A lone histidine sits in a loop beside a patch of mostly nonpolar strands on the target, an RNA-binding S4 domain-containing protein from Hyphomicrobiales. The binder is a 72-residue minibinder that meets this surface with a three-stranded sheet. Every structure and outcome here is a computer prediction, and none has been measured.

Target: MAAARPEEASPDRARLDVWLWRARVVKTRALAARLAESGHVRVNGRRTTAPGRGVRTGDVLTIALESTVRVLRVADLGARRGPPSEARGLFVELGAAAPLN

Starting binder: QITSPAKVYAFFFERSSGGTITYRLMLVWLDKDYAILDSVRVEVRARPGALSDEEIGRRLAEKMVEALRARQ

The two are predicted to dock like this:
């Protein structure tokens, strides 16, 4: 069991992988890290492969999942992975699409 | 009022399942405010070793051109 670290208490940033998990973009921290590492997330238009890249409120994330793409503006960094209603408060959805085959 | 794309993002996926590899190319068009204008996904499936990287890329490009024409 990993101890909680004060770094998550930073008032102005959260790790990309942690935020993706808190926002319920993916089910697990491991999936969040893999999503970030795969080059399928862009922060303010820039592709990243760093799961620990800092994100701030106002950042725009473009997230390519295998069958969908989502564009989310970070509205809140959150403190935990809460229920879906809490997770919906962490972002404003600017767009979502399921490209046709 | 006509909005031109400010950004076009490409995403490449590769996934193995059941003895085949699925290669997927997704293009996403966005305006300057990050609204999604369009998105298109195409794929190529092959057994491991059946296609070179160059052939996979060519087939993905051909499928993308075909898909774009079909949307006009």
């Amino acid at each position: 069991m990993a101890a909680a670290r004060p770094e998550e208490a930073s008032p102005d940033r959260a790790r990309l992988d942690v935020w993706l998990w808190r926002a319920r973009v993916v089910k697990t921290r491991a999936l969040a890290a893999r999503l970030a590492e795969s080059g399928h997330v862009r922060v303010n238009g820039r592709r990243t492969t760093a799961p620990g890249r800092g994100v701030r409120t106002g950042d725009v994330l473009t997230i390519a999942l295998e069958s969908t793409v989502r564009v989310l503006r970070v509205a809140d960094l959150g403190a935990r992975r809460g229920p879906p209603s809490e997770a919906r408060g962490l972002f404003v959805e600017l767009g979502a699409a399921a490209p046709l085959n | 009022q006509i909005t031109s794309p400010a950004k076009v993002y490409a995403f490449f996926f590769e996934r193995s399942s059941g003895g085949t590899i699925t290669y997927r190319l997704m293009l996403v068009w966005l305006d300057k405010d990050y609204a999604i204008l369009d998105s298109v996904r195409v794929e190529v499936r092959a057994r491991p070793g059946a296609l070179s990287d160059e052939e996979i890329g060519r087939r993905l490009a051909e499928k993308m051109v075909e898909a774009l024409r079909a949307r006009q």

The binder's first strand runs along that histidine, H40, and the neighboring R42. Its other strands and a loop cover the target's V69, V71 and the stretch around P99, while its arginines reach E66. Mutated positions always belong to the binder, and each mutant is built from the working design, the best so far.

In the F11I, V28S, L30Q mutant, predicted binding is far weaker than in the starting design. No reliable complex emerges, so only the old contacts can guide us. F11 lies against the target's H40, R42 and A64, V28 rests on V69, and L30 grazes V71. Losing a ring and making two nonpolar positions polar probably leaves that surface poorly covered.

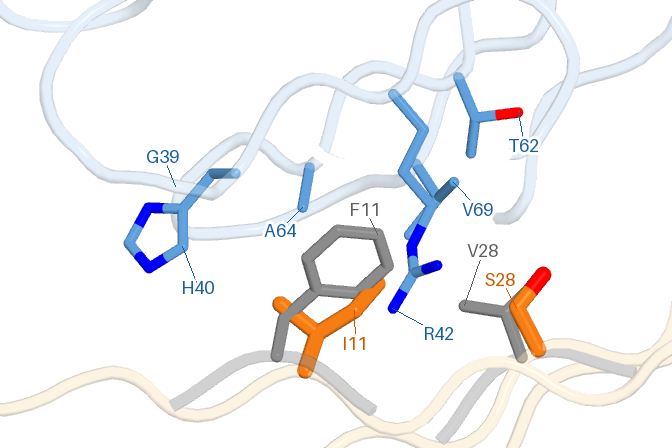
F11I and V28S near the target's H40, R42, A64 and V69, with old side chains gray, new ones orange and target residues blue. These views use one predicted model apiece and draw its polar contacts as dashes; some don't hold up in repeat predictions, and the text doesn't count them.

Y9H, F11A, Y34M and V40A together make the predicted interaction much weaker. The new arrangement is uncertain, but the mutations shrink or remove the rings of Y9, on the target's R42 and T62, of F11 beside it, and of Y34, on V60 and V71. V40 only brushes P99, so the lost aromatic surface is the likelier cause.

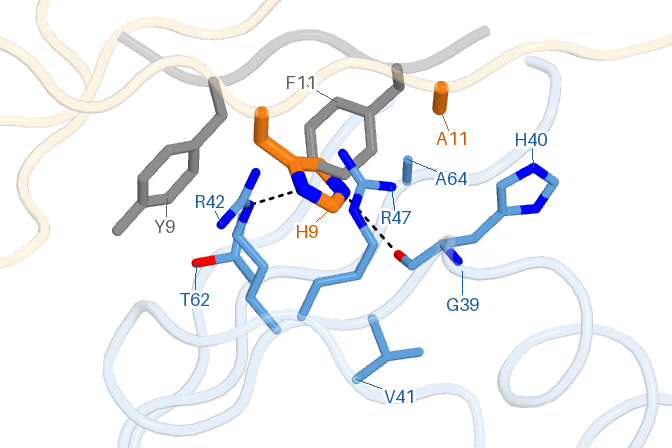
Y9H and F11A near the target's H40, R42 and T62.

For predicted binding, the set F13V, V28Y, I36N and R41I is very harmful, and the mutant finds no dependable placement. F13 normally covers the target's H40, A64, L65 and E66, and I36 nestles among V71, G95, A96 and A97, a poor setting for an amide. Isoleucine cannot replace R41's side-chain hydrogen bonding near E66 and N101, and tyrosine may crowd V69.

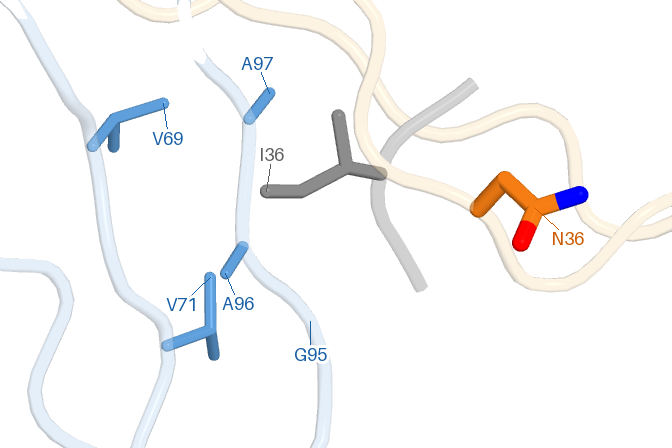
I36N, overlaid on the earlier complex, near the target's V71, G95, A96 and A97.

The R15H, R41K mutant is predicted to be the stronger binder. Position 15 gives up its salt bridge to the target's E66 and now only skims it. K41 stays on P99, but trades arginine's hydrogen bonds to E66 and N101 for a backbone pairing with L100, while the binder's R24 picks up the E66 backbone. The new pairing may outweigh the losses. Both mutations enter the working design.

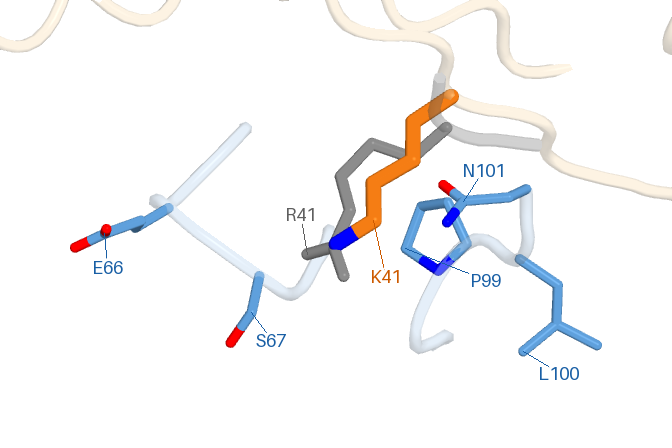
R41K near the target's E66, P99, L100 and N101.

With F11Y, F12L, K41I and R71G, predicted binding falls far below the working design's. No trustworthy complex remains to inspect. Tyrosine adds a hydroxyl where F11 fits among the target's H40, R42, T62 and A64, and isoleucine removes a positive charge near E66. F12 bonds to H40 through its backbone, and R71, on the binder's helix, hardly reaches L100 and N101, so their parts are harder to judge.

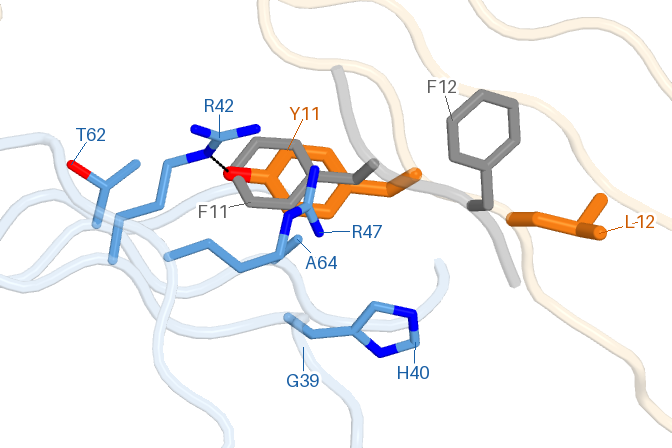
F11Y and F12L near the target's H40, R42, T62 and A64.

Relative to the working design, F13H, V28A, V40A and K41R greatly weaken the predicted interaction, leaving the docking unresolved. Arginine at 41 works in the starting complex, which points suspicion elsewhere. Histidine offers the target's H40, A64 and L65 a smaller, more polar ring than F13 does, and alanine at 28 may fall short of V69.

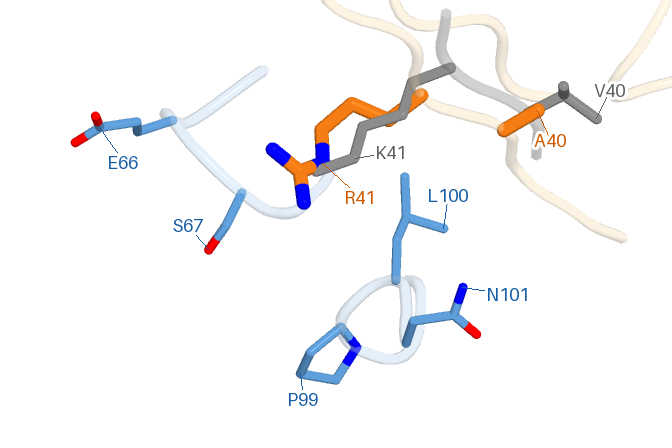
K41R and V40A near the target's E66, P99 and L100.

The pair F13I and R71W is very damaging to predicted binding. The model cannot place this mutant with confidence. Because R71 is marginal to the interface, F13I is the more natural suspect: isoleucine is nonpolar, but has no flat face to lay over the target's H40, A64 and L65. An effect of the bulky tryptophan cannot be excluded.

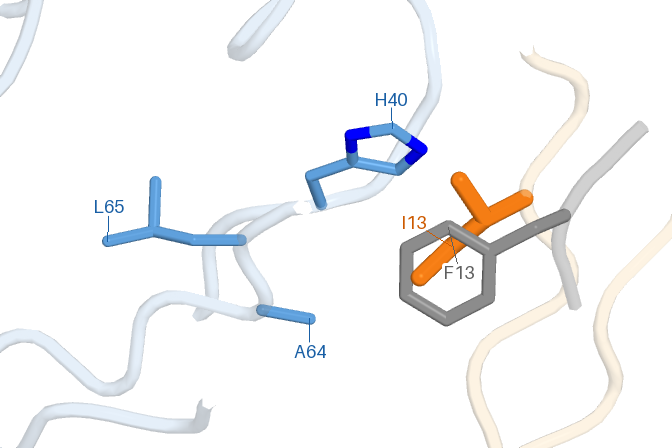
F13I near the target's H40, A64 and L65.

The F11T, F12S, S39F mutant is expected to be a much weaker binder, and its position on the target is uncertain. Threonine and serine strip two rings from the strand that runs along the target's H40 and R42. On the third strand, phenylalanine puts a large ring where the little S39 sits against P99, possibly holding the surfaces apart.

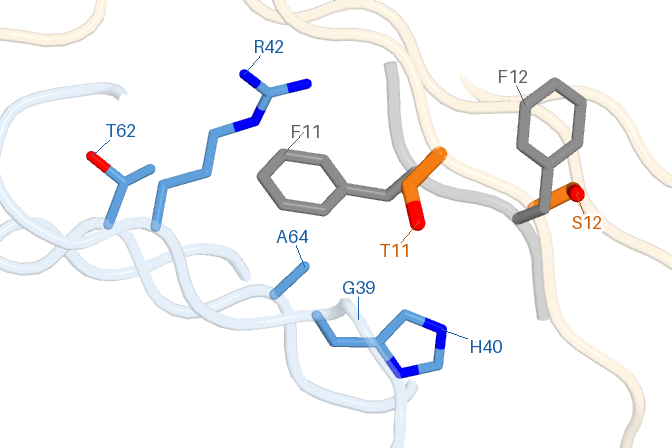
F11T and F12S, overlaid on the earlier complex, near the target's H40, R42 and A64.

In the Y9Q, A10M, F13M, S39P mutant, computed binding is far weaker, with no credible complex. Flexible chains replace the rings of Y9, on the target's R42, G45 and T62, and of F13. A10 bonds to R42 through its backbone, which methionine could in principle still do. Proline lacks a backbone NH and may distort the strand facing P99.

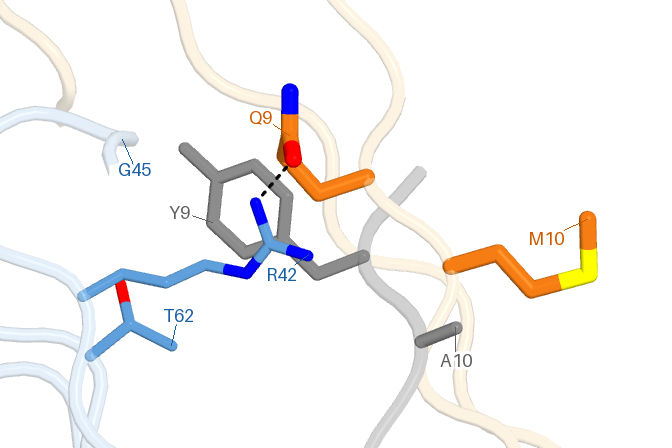
Y9Q and A10M near the target's R42, G45 and T62.

F13I, L30E, D33E and R71F make the predicted interaction much weaker, and no settled arrangement appears. L30, D33 and R71 have only glancing contacts with the target, at V71, L94 and the chain's end respectively. A second loss with F13I adds to the case for a ring over H40 and A64, although position 71 changes both times too.

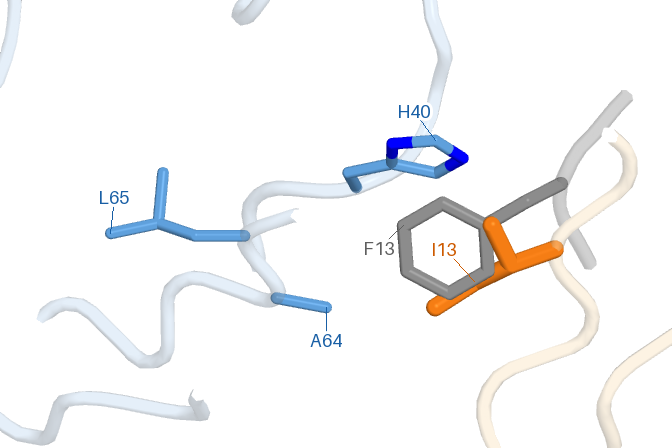
F13I beside the target's H40, A64 and L65.

For computed binding, L30K, S39T and R71E are very harmful together. No convincing complex forms, and the modest old contacts do not readily explain why. Threonine's extra methyl may crowd the target's P99, or lysine may sit badly beside V71.

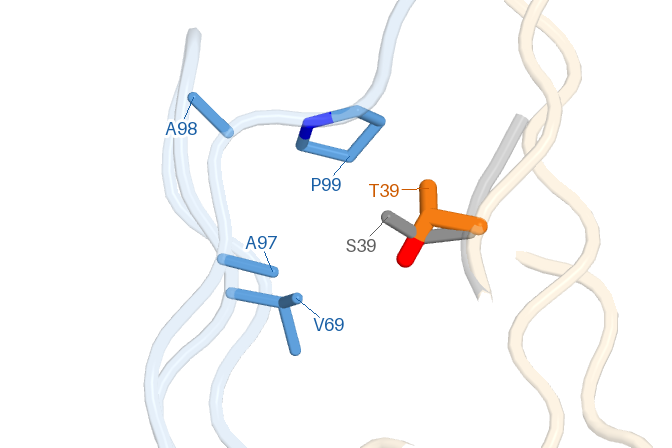
S39T, overlaid on the earlier complex, near the target's A97, A98 and P99.

The A10S, F12Y, M26F mutant is predicted to bind far more weakly than the working design. Here there is a complex to read. S10 and Y12 keep their backbone hydrogen bonds to the target's R42 and H40, but F26 lies on V69, whereas M26 lies on P99. The binder's S39 and K41 also lose P99, and R24 loses the E66 backbone. The rigid ring plausibly displaces the target's tail, which flexible methionine accommodates.

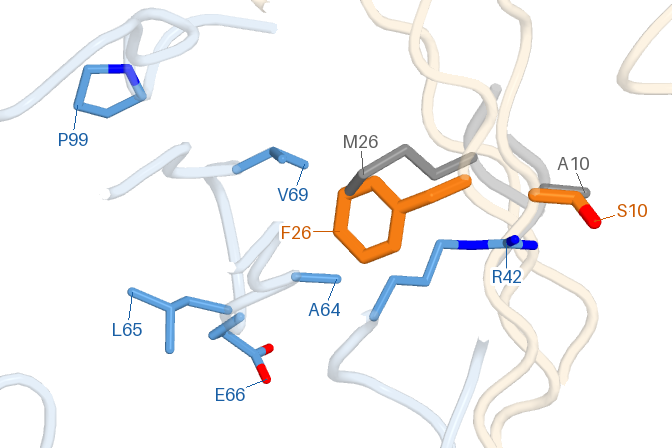
M26F and A10S near the target's R42, E66, V69 and P99.

With Y9F, F13W and R24K, predicted binding is stronger than in the working design. F9 keeps tyrosine's contacts, so the hydroxyl seems dispensable. W13 still covers the target's H40 and A64, exchanges L65 for E66, and hydrogen bonds to H40, something phenylalanine's ring cannot do. K24 forms a salt bridge with E66 in place of arginine's bond to its backbone. The binder's H15 now hydrogen bonds to E66, and K41 shifts from the L100 backbone to that of E66. This richer polar network may explain the gain, and all three mutations are carried forward.

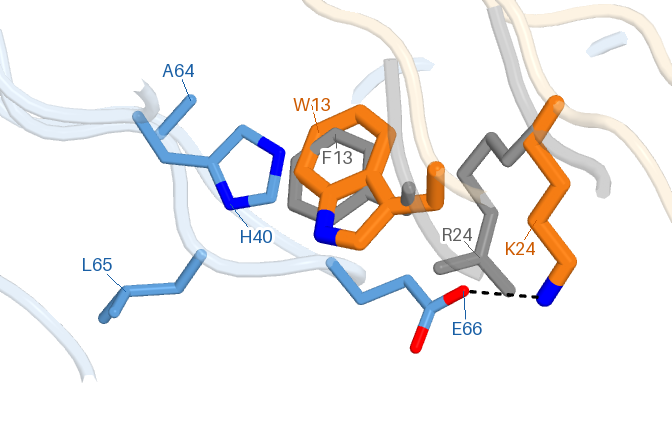
F13W and R24K near the target's H40, A64 and E66.

M26F, Y34I, S39H and V40E sharply weaken the predicted interaction, and the mutant cannot be placed reliably. Larger or more rigid groups replace M26 and S39, both against the target's P99, and a negative charge appears nearby at position 40. Isoleucine also removes the Y34 ring from V60 and V71. Crowding around P99 would fit the earlier M26F result.

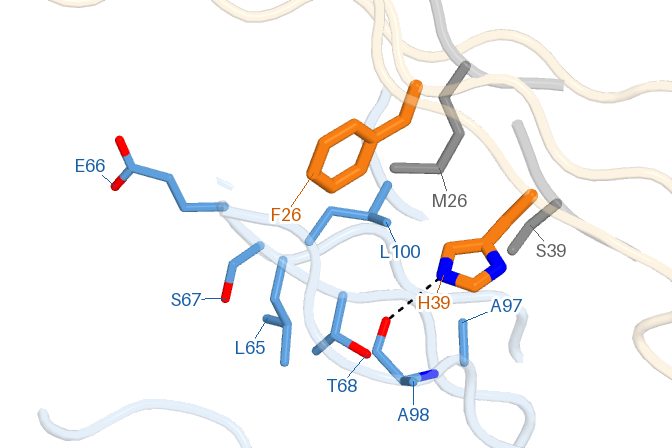
M26F and S39H near the target's L65, E66, A97 and L100.

The combination E14R, T20I, W29F and S39A benefits predicted binding. Positions 14, 20 and 29 have no lasting contact with the target before or after, and A39 rests on P99 just as serine does. A methyl group may suit proline's nonpolar ring better, or the other mutations may steady the sheet, but the contacts do not decide it. All four join the working design.

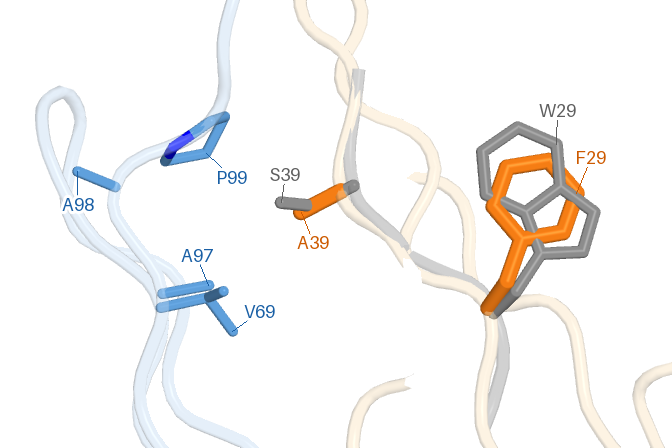
S39A and W29F, with the target's V69, A97, A98 and P99.

The F11G, F12Q, Y34W, I36Q mutant is predicted to be much the weaker binder, with no well-defined complex. Glycine removes the whole F11 side chain and, like the loss of F12's ring, may loosen the first strand. In the loop, tryptophan enlarges the ring on the target's V60 and V71, and glutamine brings a polar group to the nonpolar seat of I36.

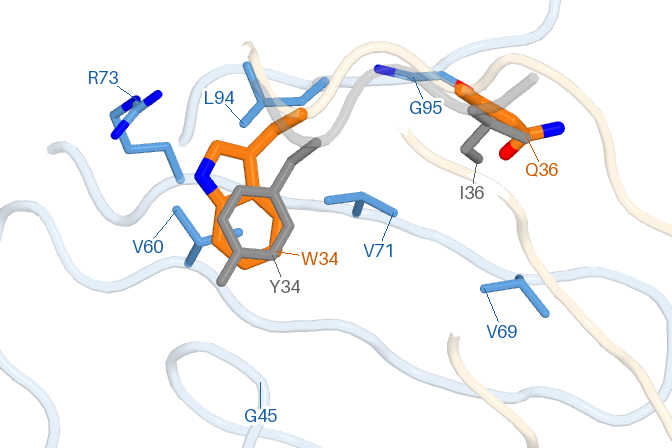
Y34W and I36Q near the target's V60, V71, L94 and G95.

The best design overall carries Y9F, F13W, E14R, R15H, T20I, R24K, W29F, S39A and R41K. It is predicted to bind far better than the start, with a confidently modelled interface.

Final binder: QITSPAKVFAFFWRHSSGGIITYKLMLVFLDKDYAILDAVKVEVRARPGALSDEEIGRRLAEKMVEALRARQ

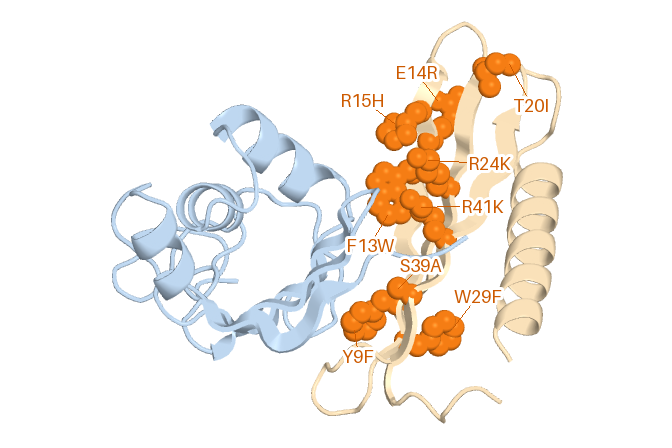
The final complex, with the target pale blue, the binder pale orange and side chains that differ from the start as orange spheres.

Since mutations always arrive in groups, preferences at single positions remain inferences. The predictions favor a binder strand whose backbone at 10 and 12 hydrogen bonds to the target's R42 and H40, with large rings alongside: phenylalanine at 9 and 11, and tryptophan at 13 to both cover and bond to H40. Around the target's E66, they favor hydrogen-bond donors and positive charge, supplied by H15, K24 and K41, the last also pairing with the L100 backbone.

The target's nonpolar patch appears to want the binder's V28 on V69, Y34 on V60 and V71, and I36 against V71 and G95 to A97, while P99 suits a flexible M26 and a small A39. The predictions argue against smaller or more polar replacements for the rings at 9, 11 and 13, polar groups at 28, 30 and 36, a ring at 26, and anything larger than serine at 39.